Minibinder variants against a bacterial DUF3052 protein

The target was a DUF3052 domain-containing protein from bacteria, possibly a single domain of it, with this sequence: MTSGYSGTPLAKKLGYKPAMRAAVLGAPNDYKNWLEPLPDGVEFGVDDPELVHIFATERAVLETAMTHWRGALRSDGMVWVSWPKKASKVPTDITEDVIREVCLPLGFVDVKVCAVSNVWSGLKLVVRKELR

The site combined a target helix (A60 to A72), strands carrying L25, I54 and F55, and loops around V46 and E58. All structures and binding effects described here were computed, and none was measured in a laboratory.

The starting binder had 92 residues: SKEELEAQKREYRRLKNQAFIEFHDLKVEFLHNKNLSKEELESLKKKALKIRAFLEKGYEKFKNSGDEKLLKLIRKFHAAVVKFIKAVTAAQ

The two are predicted to dock like this:
């Protein structure tokens, strides 16, 4: 899982920090392997997550998930949305523009793009500062 | 007590996030496979009905708490689950 990376671990690119609480939705089985080396003490679960990573291929799934996390995420938290790259040939109705269409009206702003795997792109979203 | 209420709300929010992660998986499974068997559709519906009940119990528990943000979030999630149950039922 090194394609497209400059040697910086994926966990660092995504913003995983020591002792961080994270929630992951719809991820491929290999997701946690991709994150190695993971900062010490990261907890995957549901309790007050600081980072939420959502994998989706359908706009309707993304809409429902972003609505939930806009209400459930700490105002200083982050959401990564991952969707299939065009080159992967995985069917999807999600594009970077669709993510903005869904997320910006909810009060998010997109701040960073990175490749998550050969199949998945990632877009980082945070709540707009004036809404925190 | 106020401390007990806040502890109950914190635990409920944790459980609500767990329920949402499960609901996300149900939606993905339903939308990805248009050839789900009758048994698979019934399994999705059964799981979604449990999530609906969890949300209804939560609404009743906290309806007089004054926490309008929590109640709004419960109602939104409940509406999404109801819509999903209707879609699965129509597919049977």
């Amino acid at each position: 899982m090194t394609s497209g990376y400059s040697g910086t671990p994926l966990a660092k690119k995504l913003g995983y920090k020591p002792a961080m609480r994270a929630a992951v939705l719809g991820a491929p089985n290999d997701y946690k392997n991709w994150l190695e080396p993971l900062p010490d003490g990261v907890e995957f679960g549901v309790d007050d997550p600081e980072l939420v990573h959502i994998f989706a291929t359908e706009r309707a799934v993304l809409e429902t998930a972003m609505t939930h996390w806009r209400g459930a995420l700490r105002s200083d938290g982050m959401v990564w949305v991952s969707w299939p790259k065009k080159a992967s040939k995985v069917p999807t109705d999600i594009t970077e523009d669709v993510i903005r269409e869904v997320c910006l009206p909810l009060g998010f702003v997109d701040v960073k793009v990175c490749a998550v795997s050969n199949v998945w792109s990632g877009l980082k979203l945070v709540v707009r500062k004036e809404l925190r | 007590s106020k401390e007990e209420l806040e502890a109950q709300k914190r635990e409920y929010r944790r459980l609500k996030n767990q329920a949402f992660i499960e609901f996300h998986d149900l939606k993905v499974e339903f939308l990805h496979n248009k050839n789900l068997s009758k048994e698979e559709l019934e399994s999705l519906k059964k799981k979604a009905l449990k999530i609906r009940a969890f949300l209804e119990k939560g609404y009743e528990k906290f309806k007089n708490s004054g926490d309008e943000k929590l109640l709004k979030l419960i109602r939104k999630f409940h509406a999404a689950v109801v819509k999903f149950i209707k879609a699965v039922t129509a597919a049977q």

Its first helix lay across the site, with binder R10, R14, N17 and Q18 at the target's V46 loop, binder F20, I21 and H24 around target L25, and binder K27, L31 and H32 toward target E58. Binder L73, on the third helix, touched target G71. Each candidate was made from, and compared with, the working design, meaning the best binder up to that point. Residues below are the binder's unless assigned to the target.

N17V was predicted to be harmless. Asparagine had hydrogen-bonded to target H68 and the backbone of target V46, whereas valine only rested against target G45, V46 and W69. The R10 salt bridge to target D47 also went, but a new bond from Q18 to the target G45 backbone may have compensated. The start remained the working design.

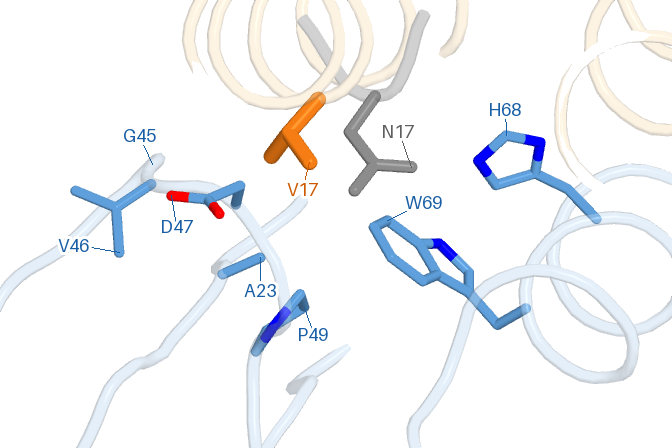
N17V near target V46, H68 and W69, with the old side chain in gray, the new one in orange and target residues in blue. Dashes in these pictures mark polar contacts in a single prediction; the description keeps to bonds found in a majority of the models.

For V28K, the predicted effect was neutral, and it was not kept. Valine had only grazed target V61, while the longer lysine reached the backbone of target G26. That hydrogen bond was perhaps offset by the loss of the R10 salt bridge and of the bond between H32 and target T57.

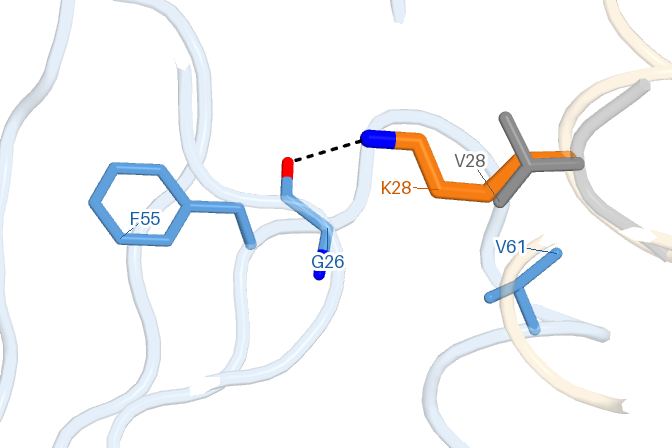
V28K with target G26, F55 and V61.

N17L+K76A was predicted to bind much more weakly and was dropped. Leucine traded the hydrogen bonds of N17 for nonpolar contact extending to target A23, and R10, R14 and Q18 lost contacts with the target's V46 loop. K76 had merely brushed target T67. Leucine may have crowded the loop, though neither mutation was tested alone.

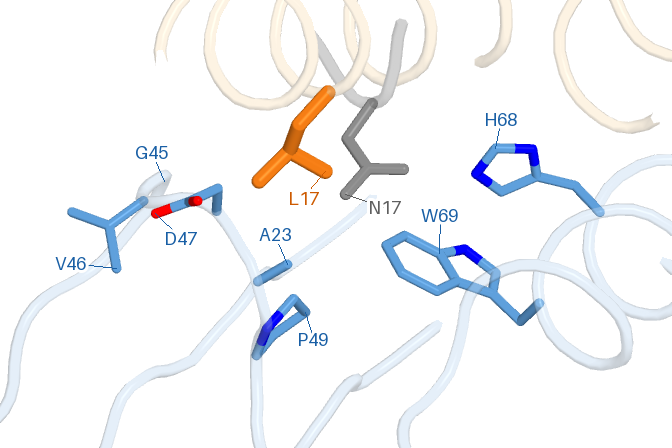
N17L among target A23, G45, V46 and W69.

R14N+N17W had a strongly negative predicted effect and was discarded. No reliable binding arrangement emerged. R14 had lain along target V46 and D47, so shortening it while putting a bulky ring in place of the hydrogen-bonding N17 plausibly spoiled the fit at this loop.

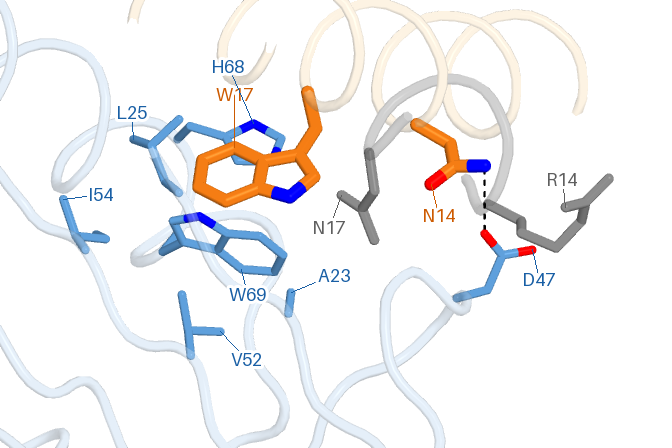
R14N+N17W with target L25, D47, H68 and W69.

H32F was predicted to be very harmful and was not kept. Histidine had hydrogen-bonded to target T57, which a phenyl ring cannot do, and the replacement found no stable partner. The R10 salt bridge and the K27 bond to target T64 vanished too. V28K had shed the same histidine bond harmlessly, so that loss alone did not explain the result.

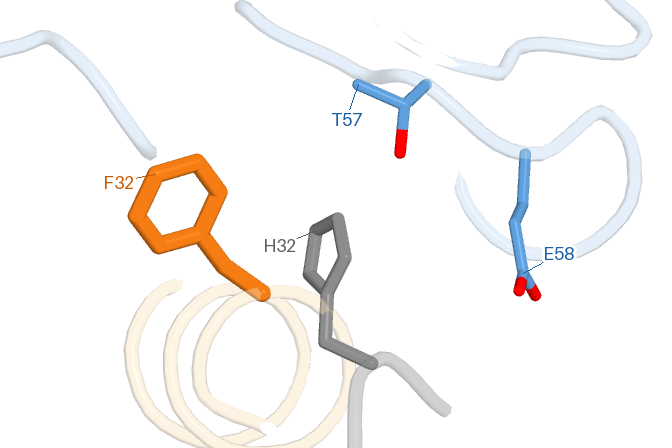
H32F beside target T57 and E58.

The candidate F20R+F23A was predicted to bind far more weakly and was set aside. It could not be placed on the target with confidence. F20 had covered target L25, T64, A65 and H68, with F23 at the fringe by target T64. A charged, flexible arginine was probably a poor match for that largely nonpolar surface.

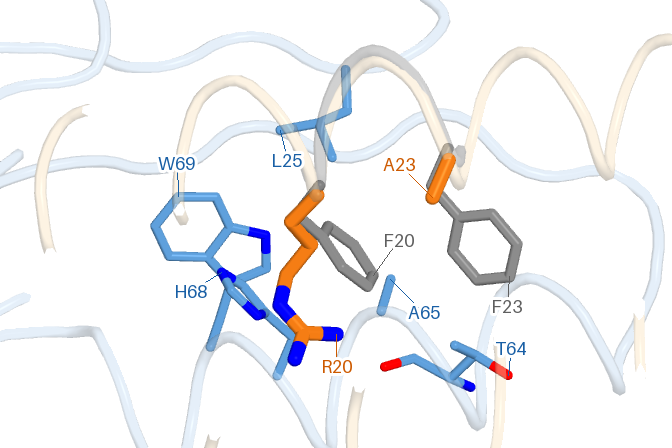
F20R+F23A laid onto the earlier design's pose, near target L25, T64, A65 and H68.

V28T was predicted to be helpful and became the working design. Threonine, like valine, only skimmed target V61, and H32 lost its bond to target T57. The mutation kept a branched shape while adding a hydroxyl, but the contacts did not explain the gain.

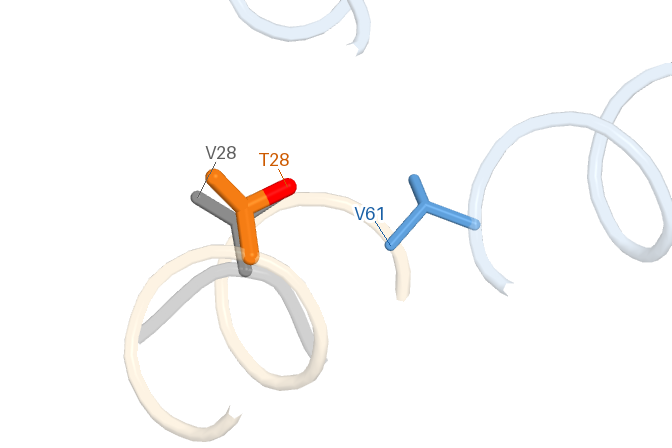
V28T next to target V61.

With Q18G+F20L, the predicted effect was strongly negative, and the pair was rejected. No dependable complex was obtained. Q18 had leaned on target V46, and F20 had spanned target L25 and the adjoining helix. Glycine tends to destabilize helices and leucine covers less area than phenylalanine, so either could have been responsible.

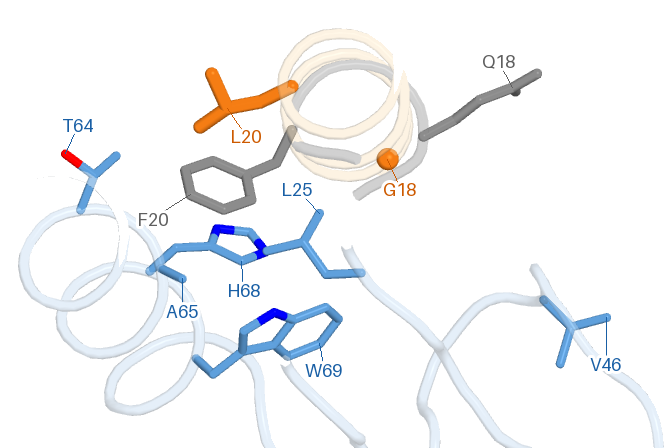
Q18G+F20L with target V46, L25, A65 and H68.

H24Y+L73H was predicted to bind about as tightly as the working design and was not adopted. Tyrosine preserved histidine's contacts with target L25 and V61 and its bond to the target F55 backbone, while also reaching target I54 and A65. H73 added a bond to the target G71 backbone, though K27 lost one to target A60. Both positions appeared to have room for a ring with a polar group.

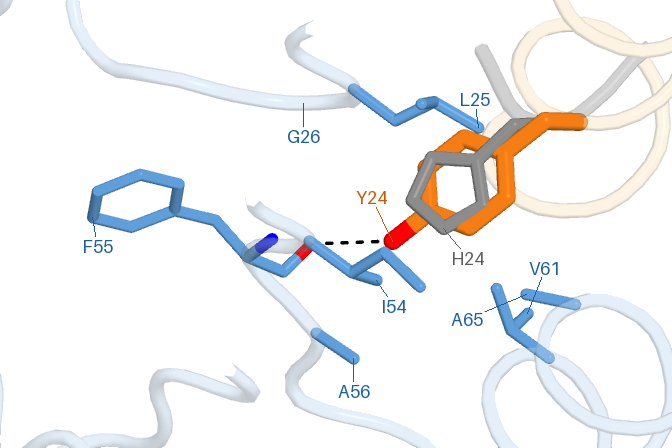
H24Y among target L25, I54, F55, V61 and A65.

H32Q had a neutral predicted effect, so histidine stayed. H32 was by then only in marginal contact with target T57, and glutamine restored a hydrogen bond there. An edge bond like this competes with water, which may be why it added little.

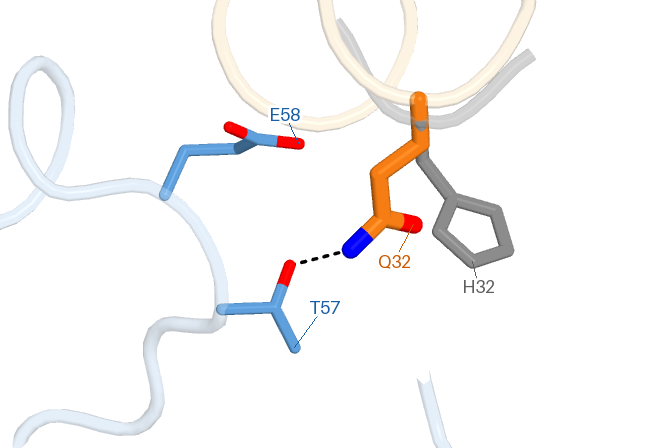
H32Q beside target T57 and E58.

Q18E was predicted to be harmless and was not carried forward. Glutamate lay against target V46 just as glutamine had. The two are nearly the same shape, suggesting that this contact did not depend on the amide.

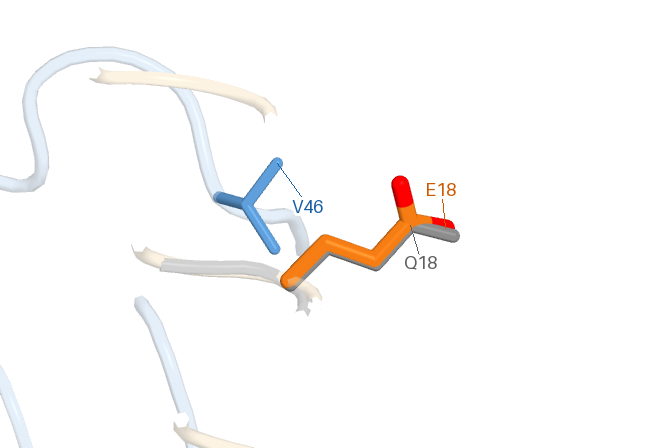
Q18E next to target V46.

R10N+R14L was predicted to be very harmful and was dropped. Its position on the target was uncertain. R10 had formed the salt bridge with target D47, and R14 had touched target V46 and D47. Other candidates had lost that bridge at no cost, so the likelier trouble was losing R14, or both positive charges together, beside an acidic loop.

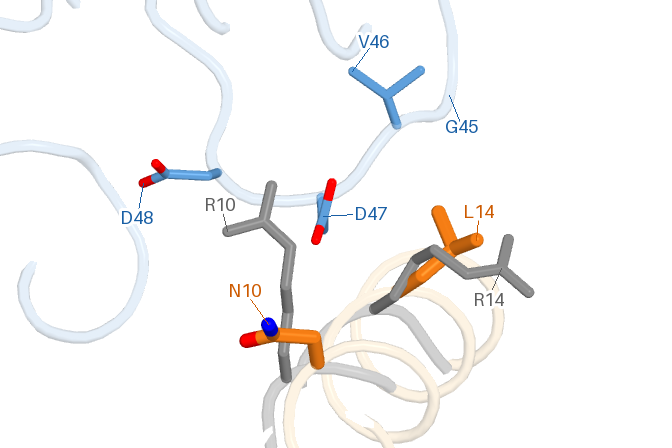
R10N+R14L with target V46, D47 and D48.

The predicted effect of F20T+F23M was strongly negative, and the working design stood. The binder shifted to a different pose, with T20 against target N118 and M23 lacking any consistent partner. Removing both rings from the surface around target T64 seemed to cost the helix its anchor.

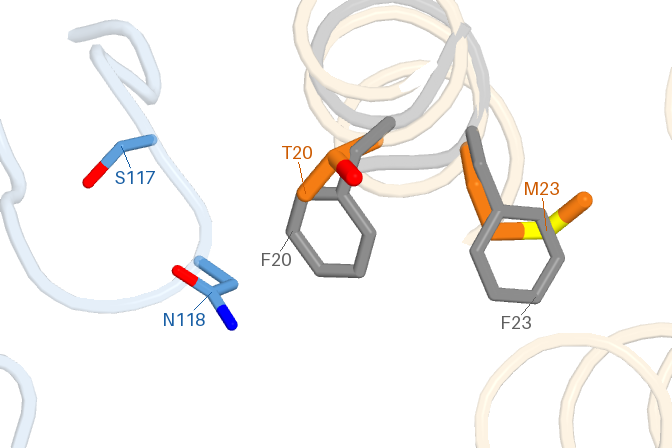
F20T+F23M near target S117 and N118, with the old binder laid onto the new pose.

I21E+L31F was predicted to bind much more weakly and was discarded. Glutamate still touched target L25, and phenylalanine added target V61 to leucine's contact with target E58. Elsewhere, K27 lost its bond to target A60 and contacts along the target's V46 loop were reshuffled, with R13 gaining a salt bridge to target D47. These shifts did not single out a cause.

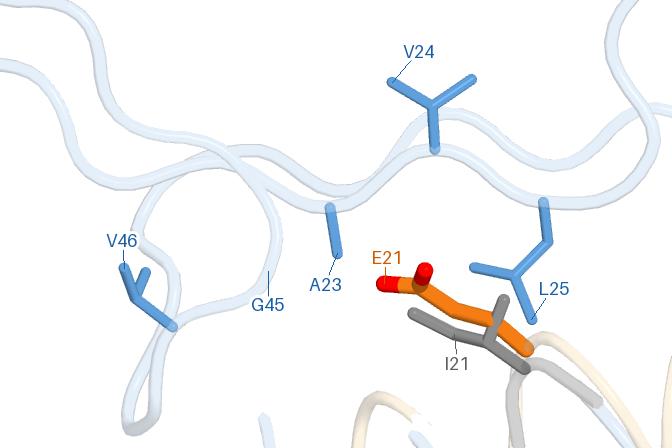
I21E near target A23, L25 and V46.

Q18I+T28V had a large negative predicted effect and was rejected. Isoleucine kept the contact with target V46, and valine settled against target V61 as H24 lost touch with it. Undoing V28T probably contributed, and a branched residue at position 18 may have added to the cost.

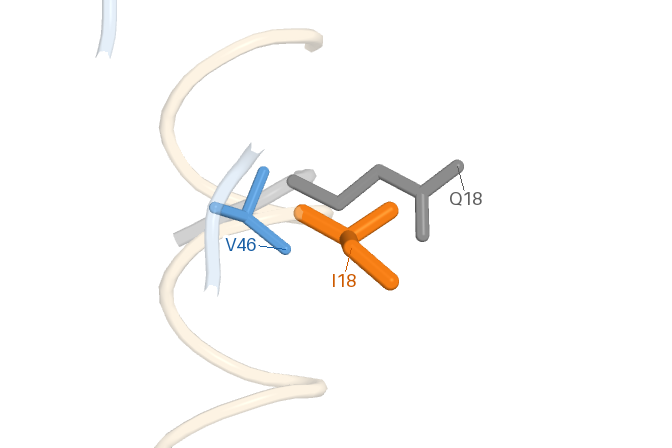
Q18I next to target V46.

H24E was predicted to be very harmful, so histidine was retained. No convincing bound pose remained. Its ring had sat between target L25 and V61 and bonded to the target F55 backbone. Glutamate would bring a charge into that nonpolar recess with nothing obvious to balance it, a likely reason for the loss.

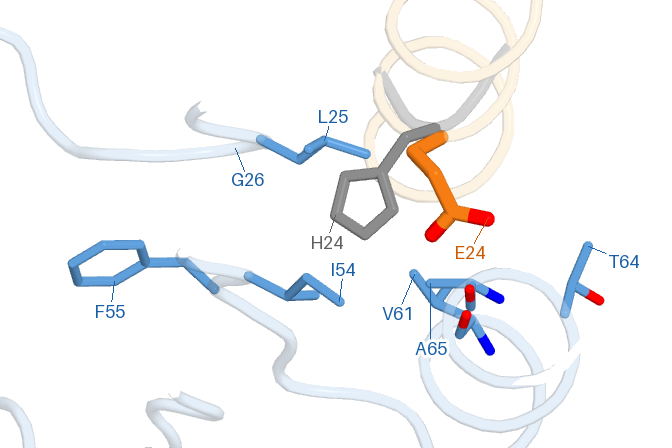
H24E laid onto the earlier design's pose, among target L25, I54, F55 and V61.

K16N+I21E was predicted to bind more tightly, and both mutations joined V28T in the working design. Position 16 still only grazed target H68, and position 21 still met target L25. The gain may have come from the loop, where R13 reached target D47, R14 reached target G45 and N17 added a bond to the target D47 backbone, although Q18 and K27 lost contacts. Neither mutation could be credited alone, but the result cast suspicion on L31F in the earlier I21E+L31F pair.

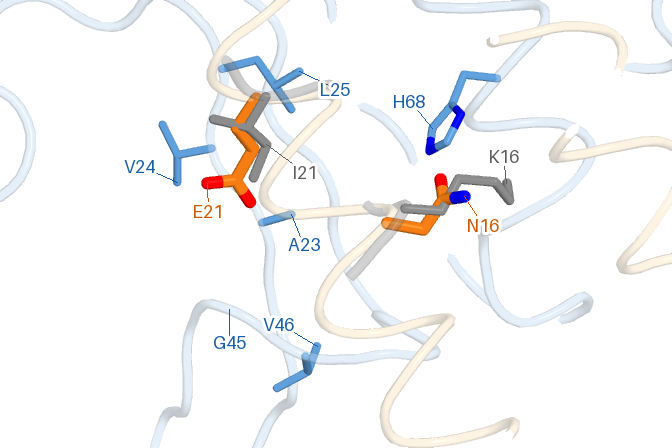
K16N+I21E with target L25, V46 and H68.

For H24F, predicted binding was essentially unchanged, and the mutation was not kept. Phenylalanine gave up the bond to target F55 but added target G26, I54 and A65 to the contacts with target L25 and V61. Broader packing apparently made up for the hydrogen bond.

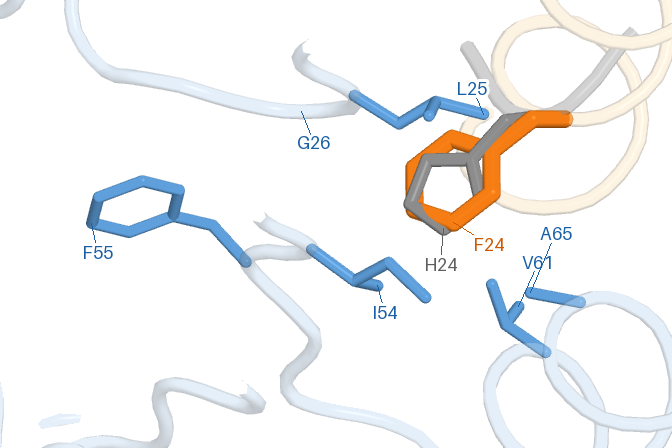
H24F among target L25, G26, I54, V61 and A65.

E21S+H32S was predicted to be harmless and left the working design as it was. Serine at position 21 still touched target L25, and serine at position 32 stayed at the margin near target E58, while F20 lost contact with target W69. Neither position seemed to need a large side chain.

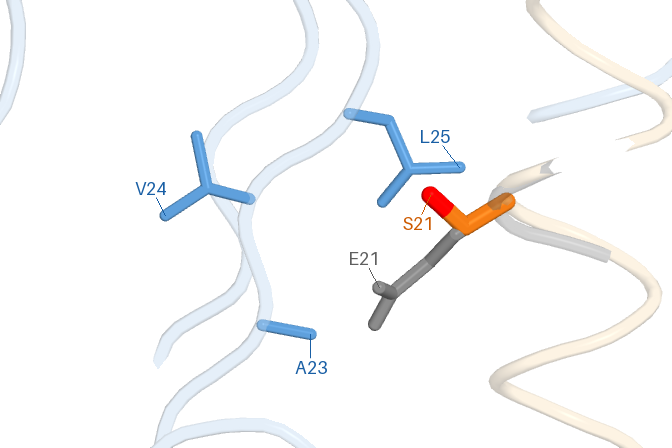
E21S near target A23, V24 and L25.

The best design overall was K16N+I21E+V28T, which had a confidently modelled interface and was predicted to bind far more tightly than the start. Its sequence was: SKEELEAQKREYRRLNNQAFEEFHDLKTEFLHNKNLSKEELESLKKKALKIRAFLEKGYEKFKNSGDEKLLKLIRKFHAAVVKFIKAVTAAQ

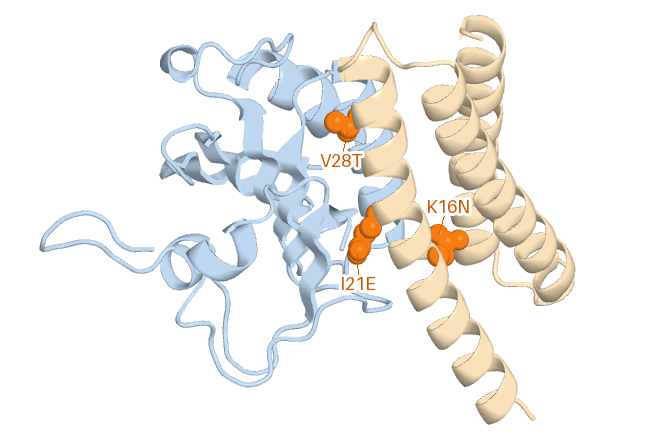
The final complex, with the target in pale blue, the binder in pale orange and the side chains changed by K16N+I21E+V28T as orange spheres.

Taken together, the predictions favored a helix with aromatic residues at the centre of its binding face. Phenylalanine at position 20 bridged target L25 and the target helix from T64 to W69, and every candidate replacing it fared much worse, although each carried a second mutation. Position 24 accepted histidine, tyrosine or phenylalanine against target L25 and V61. At the target's V46 and D47 loop, the predictions favored keeping the arginines, with R13 and R14 in contact in the best design, and a compact residue at position 17, either asparagine for its hydrogen bonds or valine.

Around that centre, K27, L31 and L73 supplied packing, threonine was preferred at position 28, and polar residues were accepted at positions 18, 21 and 32. The predictions argued most directly against glutamate at position 24 and phenylalanine at position 32. On the weaker evidence of paired mutations, they also argued against extra bulk at positions 17 and 31, glycine or isoleucine at position 18, and removing R10 and R14 together.